# Reading a minibinder interface on phosphinothricin N-acetyltransferase

An arginine on a helix of phosphinothricin N-acetyltransferase from *Liquorilactobacillus mali* gathers hydrogen bonds from the backbone of a 66-residue minibinder. All structures and effects here are computed, and none rests on a binding measurement.

Target: MFILTQKENAMMKNFQKPISIRIAKRNDIPRLTEIYNQAIMVGGITADLDPVSIDQRTNWFNEHSDDLRHPIMVAVDNNNEVIGYGYLSYYRPRRGVNEVAEVSYYFDIDYLGRGYGSAMLSELISYAKSHKIRVLLAILHKNNVRSIALLKKFGFEIWGELPRMTHDDHDNYYDQAIFGTNLE

Starting binder: MKKRLADFTPEEREVYEEYQRLIQEKYREAVIEGDGDDGYLPEDPEVNPDEEPDLQDVLDVIRARL

A model of the two together, with the target as the first chain:
């Protein structure tokens, strides 16, 4: 165990992200639910318009817990607090497309815009490559310009546009874009 | 017994809406107006709308954060 001076601590912050990424555990579910509900509350991010319960997210979690190729991962800060999560999902549950996955992540509102999405995306891409996933897709609203910029930095390209796919309770309609990358 | 969003009392709805305004303000500052290049990368997950949620946990979390 190293004890670092204040100068060394400042240098470490410049070169390292102060998080670790691990597979999610059942005890994480309440925190994952809280984080997801924040995204719902922002509006215009996800197609869920009402907050979700822990029981509903437990069902979602159980669908991933038996599938090594579609993990849920959490980002944990140096106080052992979960600050975000990311995961790989089926594109379609058909054997002819079982090498294609969708990538997603969410972070606590106080941790957005700080580079943690890049760390999670990098980890999920690395995991996908080592688990026989050849293609990653990201499907998001076209107005999510920050996430689109990040996807492009990681080599994703626009593969499709889907006009007026989702809506909210205020008669707003959202276009979606499909970004993809080949991992071979 | 279970508490859906439509079952919120006026006080509970005000608590929820106050927190929502705080979340939206933080998102604007961090993602829309900020320098960072990462926000959410969502999925459109399946949530069974016929399952009755119990959103008391959501209210409890909000009160702890406010």
């Amino acid at each position: 165990m190293f004890i670092l001076t204040q100068k060394e601590n400042a240098m470490m912050k410049n070169f390292q992200k102060p998080i670790s990424i691990r597979i999610a555990k059942r005890n994480d579910i309440p925190r994952l639910t809280e984080i997801y509900n924040q995204a719902i509350m922002v509006g215009g991010i996800t197609a869920d318009l009402d907050p979700v319960s822990i029981d509903q997210r437990t069902n979602w979690f159980n669908e991933h817990s038996d599938d090594l190729r579609h993990p849920i991962m959490v980002a944990v800060d140096n106080n052992n607090e979960v600050i975000g999560y990311g995961y790989l999902s089926y594109y379609r549950p058909r054997r002819g497309v079982n090498e294609v996955a969708e990538v997603s992540y969410y972070f606590d509102i106080d941790y957005l815009g700080r580079g943690y999405g890049s760390a999670m995306l990098s980890e999920l891409i690395s995991y996908a490559k080592s688990h026989k996933i050849r293609v990653l897709l990201a499907i998001l609203h076209k107005n999510n310009v920050r996430s689109i910029a990040l996807l492009k930095k990681f080599g994703f390209e626009i593969w499709g546009e889907l006009p007026r796919m989702t809506h909210d309770d205020h008669d707003n309609y959202y276009d979606q874009a499909i970004f993809g990358t080949n991992l071979e | 017994m279970k508490k859906r969003l439509a079952d919120f009392t006026p006080e509970e709805r005000e608590v929820y809406e106050e927190y929502q305004r705080l979340i939206q303000e933080k998102y604007r500052e961090a993602v829309i107006e900020g320098d960072g290049d990462d926000g959410y990368l969502p999925e459109d997950p399946e949530v069974n709308p016929d399952e009755e949620p119990d959103l008391q946990d959501v209210l409890d979390v909000i009160r702890a954060r406010l």

That arginine is the target's Arg146. The binder's first helix lies along the target's Met41, Val42 and Leu112, and a long loop then runs past Arg146 to the strand carrying Tyr105. Each candidate changes the running best, initially the starting binder.

## 1. Position 44

What does a longer acid do in the loop? The change p.Asp44Glu replaces a residue that only grazes the target's Ala47.

Result: Predicted affinity is about the same. Glu44 meets the target's Ile139 and hydrogen-bonds through its backbone to Glu102, but repulsion between the two acids may cancel the gain.

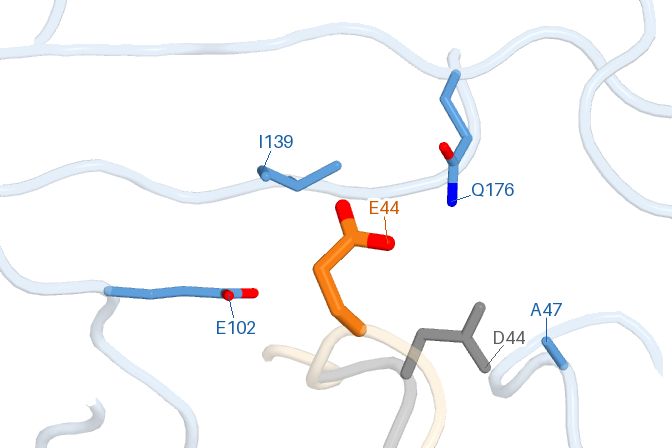
The change p.Asp44Glu near the target's Glu102 and Ile139, with the old side chain gray, the new orange and target residues blue. These views use one predicted model apiece and draw its polar contacts as dashes; a bond that most other predictions lack is treated as absent in the text.

## 2. Position 33

And a shorter acid? In p.Glu33Asp, the original residue has no lasting contact with the target.

Result: The prediction is level. Asp33 finds no steady partner either.

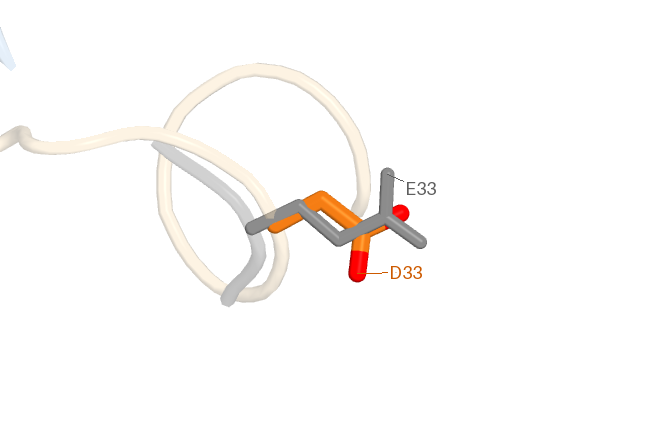
The change p.Glu33Asp, with no target residue near enough to draw.

## 3. Position 31

How much does a valine's bulk matter? The change p.Val31Ala trims a residue that rests against the target's Leu112 and Arg146 and bonds to Arg146 through its backbone.

Result: Predicted binding hardly moves. Ala31 keeps only the backbone bond, while the binder's Asp37 gains bonds to the target's Gly117 and Ser118, perhaps compensating.

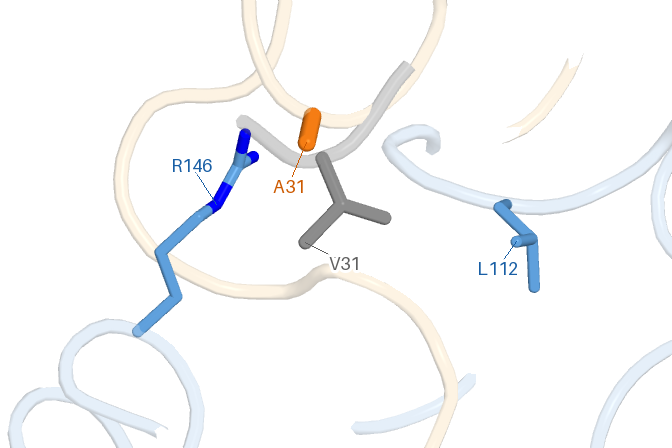
The change p.Val31Ala beside the target's Leu112 and Arg146.

## 4. Position 40

What if an amide replaces a ring? The change p.Tyr40Gln alters a residue lying among the target's Ala39, Ile45, Tyr106 and Leu112.

Result: The candidate is predicted to bind worse. Gln40 gains a hydrogen bond to the backbone of the target's Phe107 but loses Ala39. A slim, polar side chain probably fills this hydrophobic hollow less well.

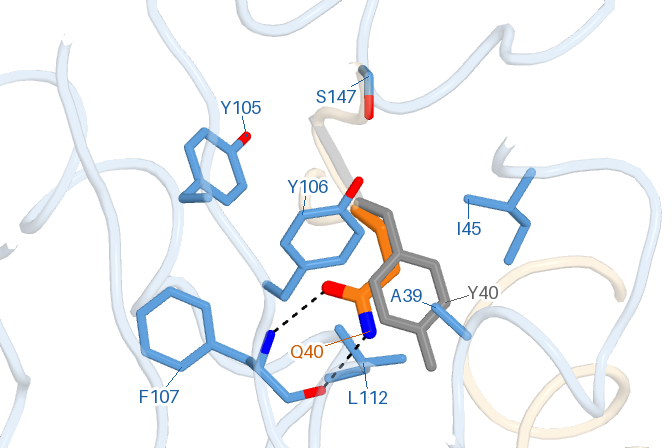
The change p.Tyr40Gln among the target's Ala39, Ile45, Tyr106 and Leu112.

## 5. Position 43

What happens when a side chain goes entirely? The change p.Glu43Gly removes one that touches and hydrogen-bonds to the target's Tyr87, close to Glu102.

Result: This candidate comes out ahead in the prediction and becomes the running best. Gly43 retains a backbone bond to the target's Tyr106. Relief from repulsion with Glu102 likely outweighs the lost Tyr87 contacts, and glycine's flexibility may help.

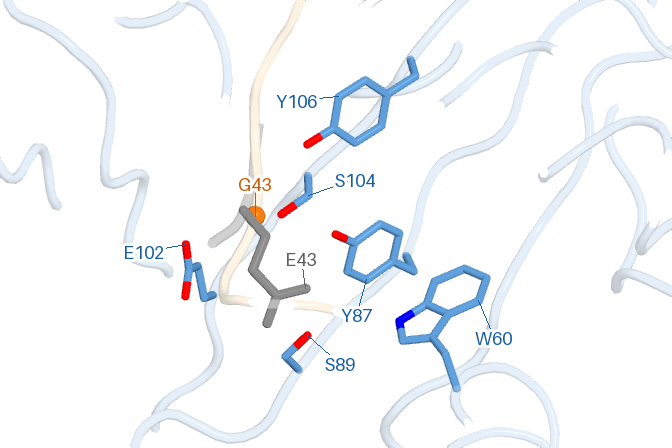
The change p.Glu43Gly near the target's Tyr87, Glu102 and Tyr106.

## 6. Position 20

How does lysine compare with glutamine on the first helix? In p.Gln20Lys, the old residue leans on the target's Met41 and hydrogen-bonds to its backbone.

Result: The two are about even in the prediction. Lys20 still touches Met41 without the bond, suggesting that bond contributes little.

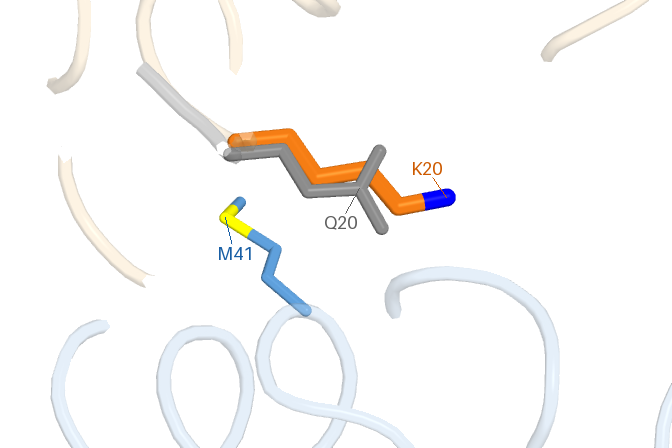
The change p.Gln20Lys beside the target's Met41.

## 7. Position 44

What does a rigid ring do next to Gly43? The change p.Asp44Pro replaces an acid that now just brushes the target's Tyr87 and Glu102.

Result: Predicted affinity is higher, and p.Glu43Gly/p.Asp44Pro becomes the running best. Pro44 settles against the target's Tyr87, Ser89 and Glu102, and hydrogen bonds rearrange along the binder's residues 35 to 38. Unlike aspartate or glutamate, proline brings no negative charge toward Glu102, and it may also steady the loop.

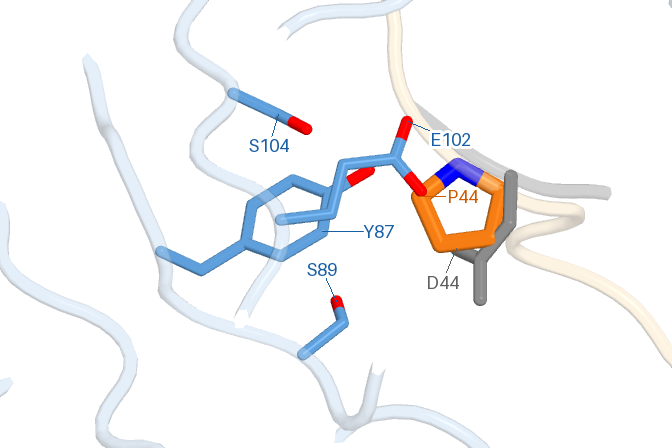
The change p.Asp44Pro beside the target's Tyr87, Ser89 and Glu102.

## 8. Position 41

What about an aromatic in place of leucine? The change p.Leu41Tyr enlarges a residue nestled among the target's Val103, Ser104, Tyr105, Ala138 and Leu151, its backbone paired with Tyr105.

Result: The candidate falls far behind in the prediction. Tyr41 keeps the pairing but lies against the target's Ile45, Tyr105 and Tyr106. The ring seems too large for leucine's pocket and leaves it vacant.

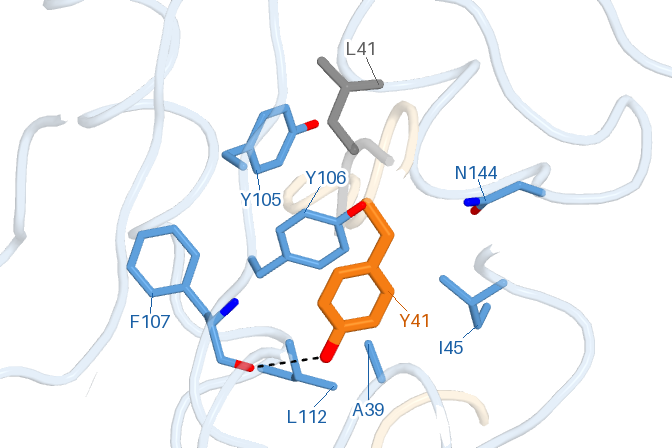
The change p.Leu41Tyr near the target's Ile45, Tyr105 and Tyr106.

## 9. Position 54

Does charge matter at a glancing contact? The change p.Asp54Gln neutralizes a residue that skims the target's Ser53.

Result: Predicted affinity stays about where it was. Gln54 bonds to Ser53 through its backbone, so the side chain itself probably matters little.

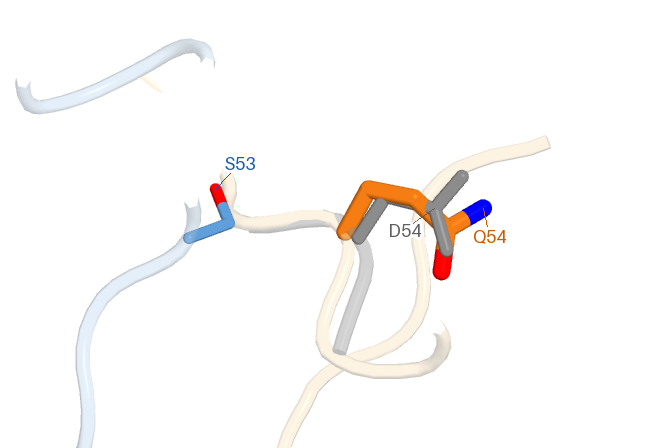
The change p.Asp54Gln beside the target's Ser53.

## 10. Position 41

How does a small side chain fare here? The change p.Leu41Ala shortens the leucine that reaches the target's Val103, Ala138 and Leu151.

Result: Predicted affinity is lower. Ala41 touches only the target's Tyr105, with the backbone pairing intact. A methyl group presumably leaves most of the pocket empty.

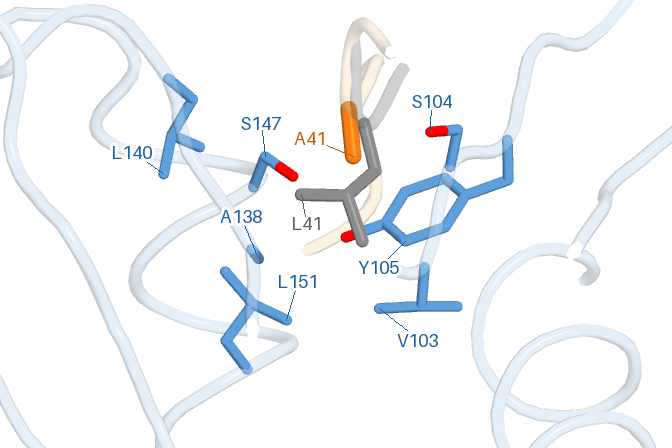
The change p.Leu41Ala among the target's Val103, Tyr105, Ala138 and Leu151.

## 11. Position 40

What does a positive charge do? The change p.Tyr40Lys replaces the ring held by the target's Ala39, Ile45, Tyr106 and Leu112.

Result: This candidate is predicted to bind far worse. In a shifted pose, Lys40 forms a salt bridge with the target's Glu102 and lies along Val103 to Tyr105, while the binder's Val31 and Gly34 lose their bonds to Arg146. The salt bridge apparently cannot repay abandoning the hydrophobic hollow.

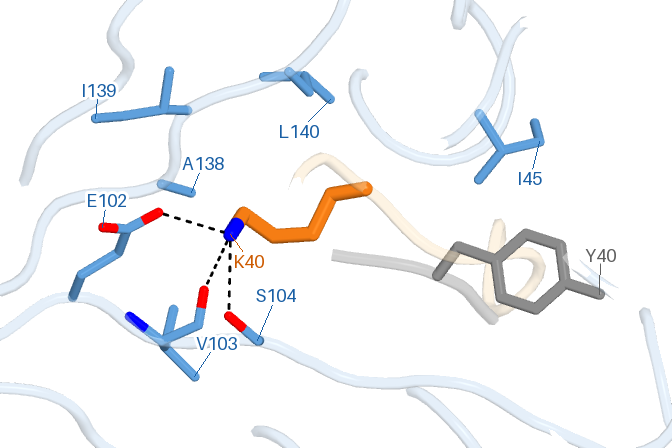
The change p.Tyr40Lys near the target's Glu102, Val103 and Ser104, with the old binder laid onto the new pose.

## 12. Position 35

Does an acid's length matter beside the arginine? In p.Asp35Glu, the old residue bonds through its backbone to the target's Arg146.

Result: The prediction shows no real difference. Glu35 only grazes Arg146, but neighbouring backbone bonds remain and may suffice.

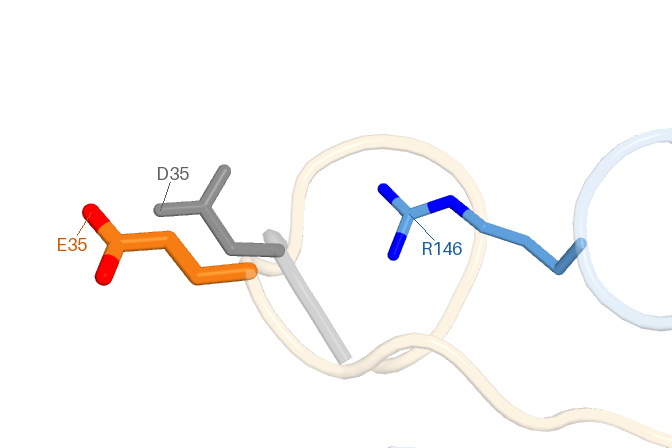
The change p.Asp35Glu beside the target's Arg146.

## 13. Position 41

What does glycine do at this position? The change p.Leu41Gly removes the side chain that sits between the target's Tyr105, Ala138 and Leu151.

Result: Predicted affinity is much lower. Only the backbone pairing with Tyr105 survives, and the binder's Glu46 loses its salt bridge to the target's Arg57. An empty pocket and a looser loop could explain a larger loss than with alanine.

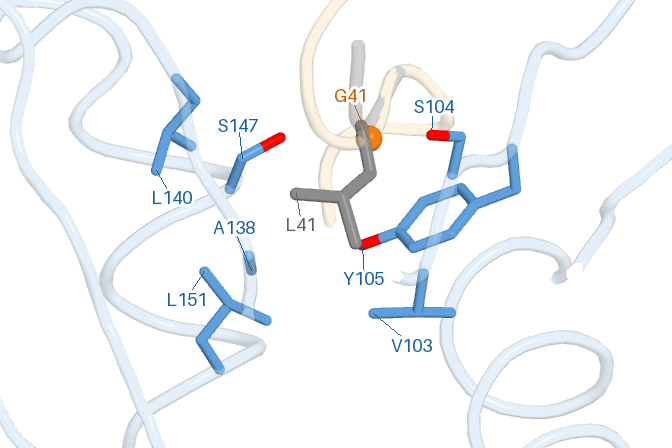
The change p.Leu41Gly among the target's Tyr105, Ala138 and Leu151.

## 14. Position 41

And leucine's isomer? The change p.Leu41Ile moves the branch point of the side chain lodged against the target's Val103 to Tyr105, Ala138 and Leu151.

Result: The candidate is predicted to bind about equally well. Ile41 misses Val103 and Ala138 but keeps Ser104, Tyr105 and Leu151. An aliphatic group of this size seems to be enough.

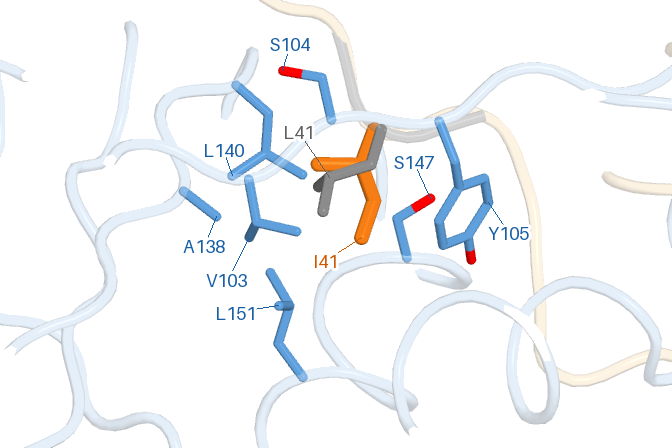
The change p.Leu41Ile among the target's Ser104, Tyr105 and Leu151.

## 15. Position 27

How does leucine compare with tyrosine on the helix? The change p.Tyr27Leu replaces a ring spanning the target's Val42, Ile45 and Leu112.

Result: It comes out behind in the prediction. Leu27 retains only Val42, and the binder's Val31 also parts from Leu112. Leucine probably lacks the reach to cover this hydrophobic patch.

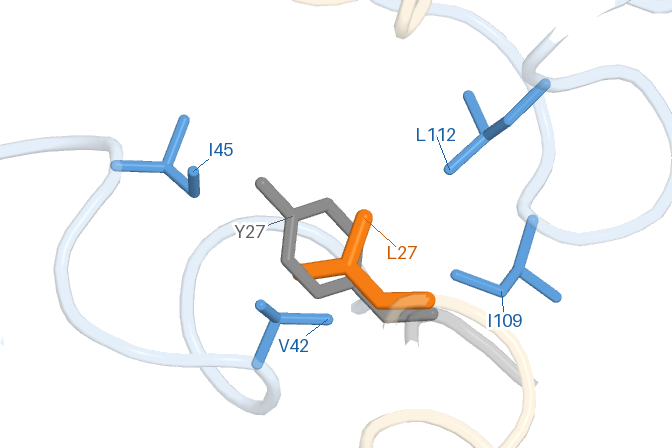
The change p.Tyr27Leu near the target's Val42, Ile45 and Leu112.

## 16. Position 61

What does a hydroxyl do on the second helix? The change p.Val61Thr alters a residue resting against the target's Glu34.

Result: Predicted binding is essentially unchanged. Thr61 makes the same contact, probably because its shape resembles valine's.

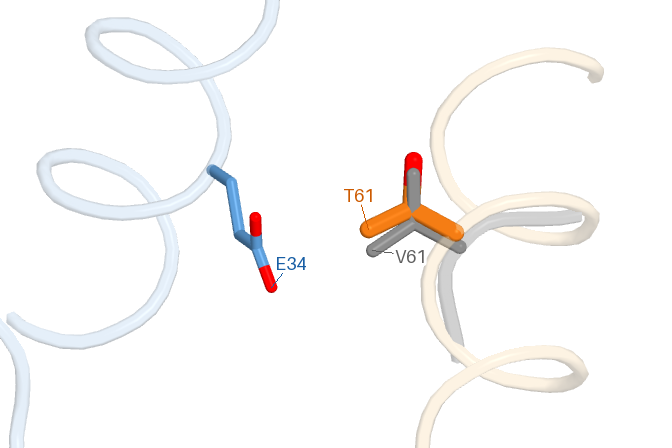
The change p.Val61Thr beside the target's Glu34.

## 17. Position 48

What about an imidazole in the loop? The change p.Asn48His replaces a residue in faint contact with the target's Gln56.

Result: Predicted affinity holds steady. His48 touches the target's Asn59 and hydrogen-bonds to Glu63, so the contacts alone do not explain the tie.

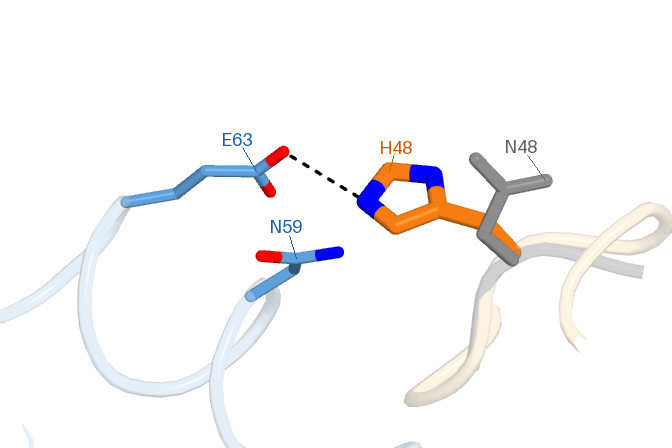
The change p.Asn48His near the target's Asn59 and Glu63.

## What this target wants

The best design is candidate 7, p.Glu43Gly/p.Asp44Pro. It is predicted to bind far better than the start, with a confidently modelled interface.

Final binder: MKKRLADFTPEEREVYEEYQRLIQEKYREAVIEGDGDDGYLPGPPEVNPDEEPDLQDVLDVIRARL

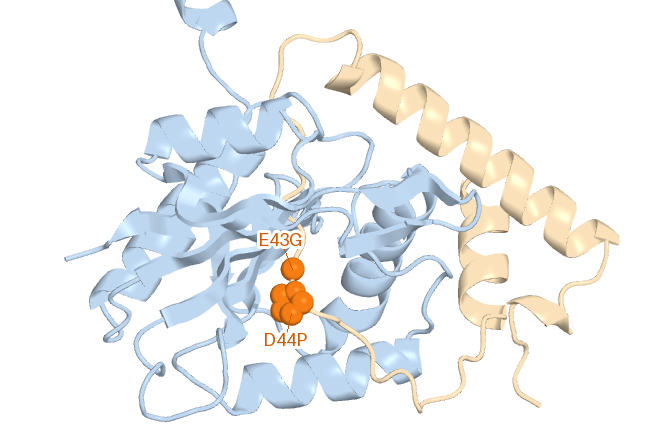
The final complex, with the target pale blue, the binder pale orange and side chains that differ from the start as orange spheres.

The predictions favor well-fitted hydrophobic side chains at three binder positions. Position 41 wants leucine or isoleucine in the pocket by the target's Tyr105 and Leu151. Tyrosine suits both position 40 and position 27, each against the target's Ile45 and Leu112. Near the target's Glu102, the favored pair is the uncharged Gly43 and Pro44.

Backbone hydrogen bonds to the target's Tyr105, Tyr106 and Arg146 complete this core. Binder positions 20, 31, 33, 35, 48, 54 and 61 tolerate the single substitutions tried.

The predictions argue against acids at 43 and 44, a tiny or aromatic residue at 41, glutamine or lysine at 40, and leucine at 27. Here, a new hydrogen bond or salt bridge does not appear to make up for a poorly filled hydrophobic pocket.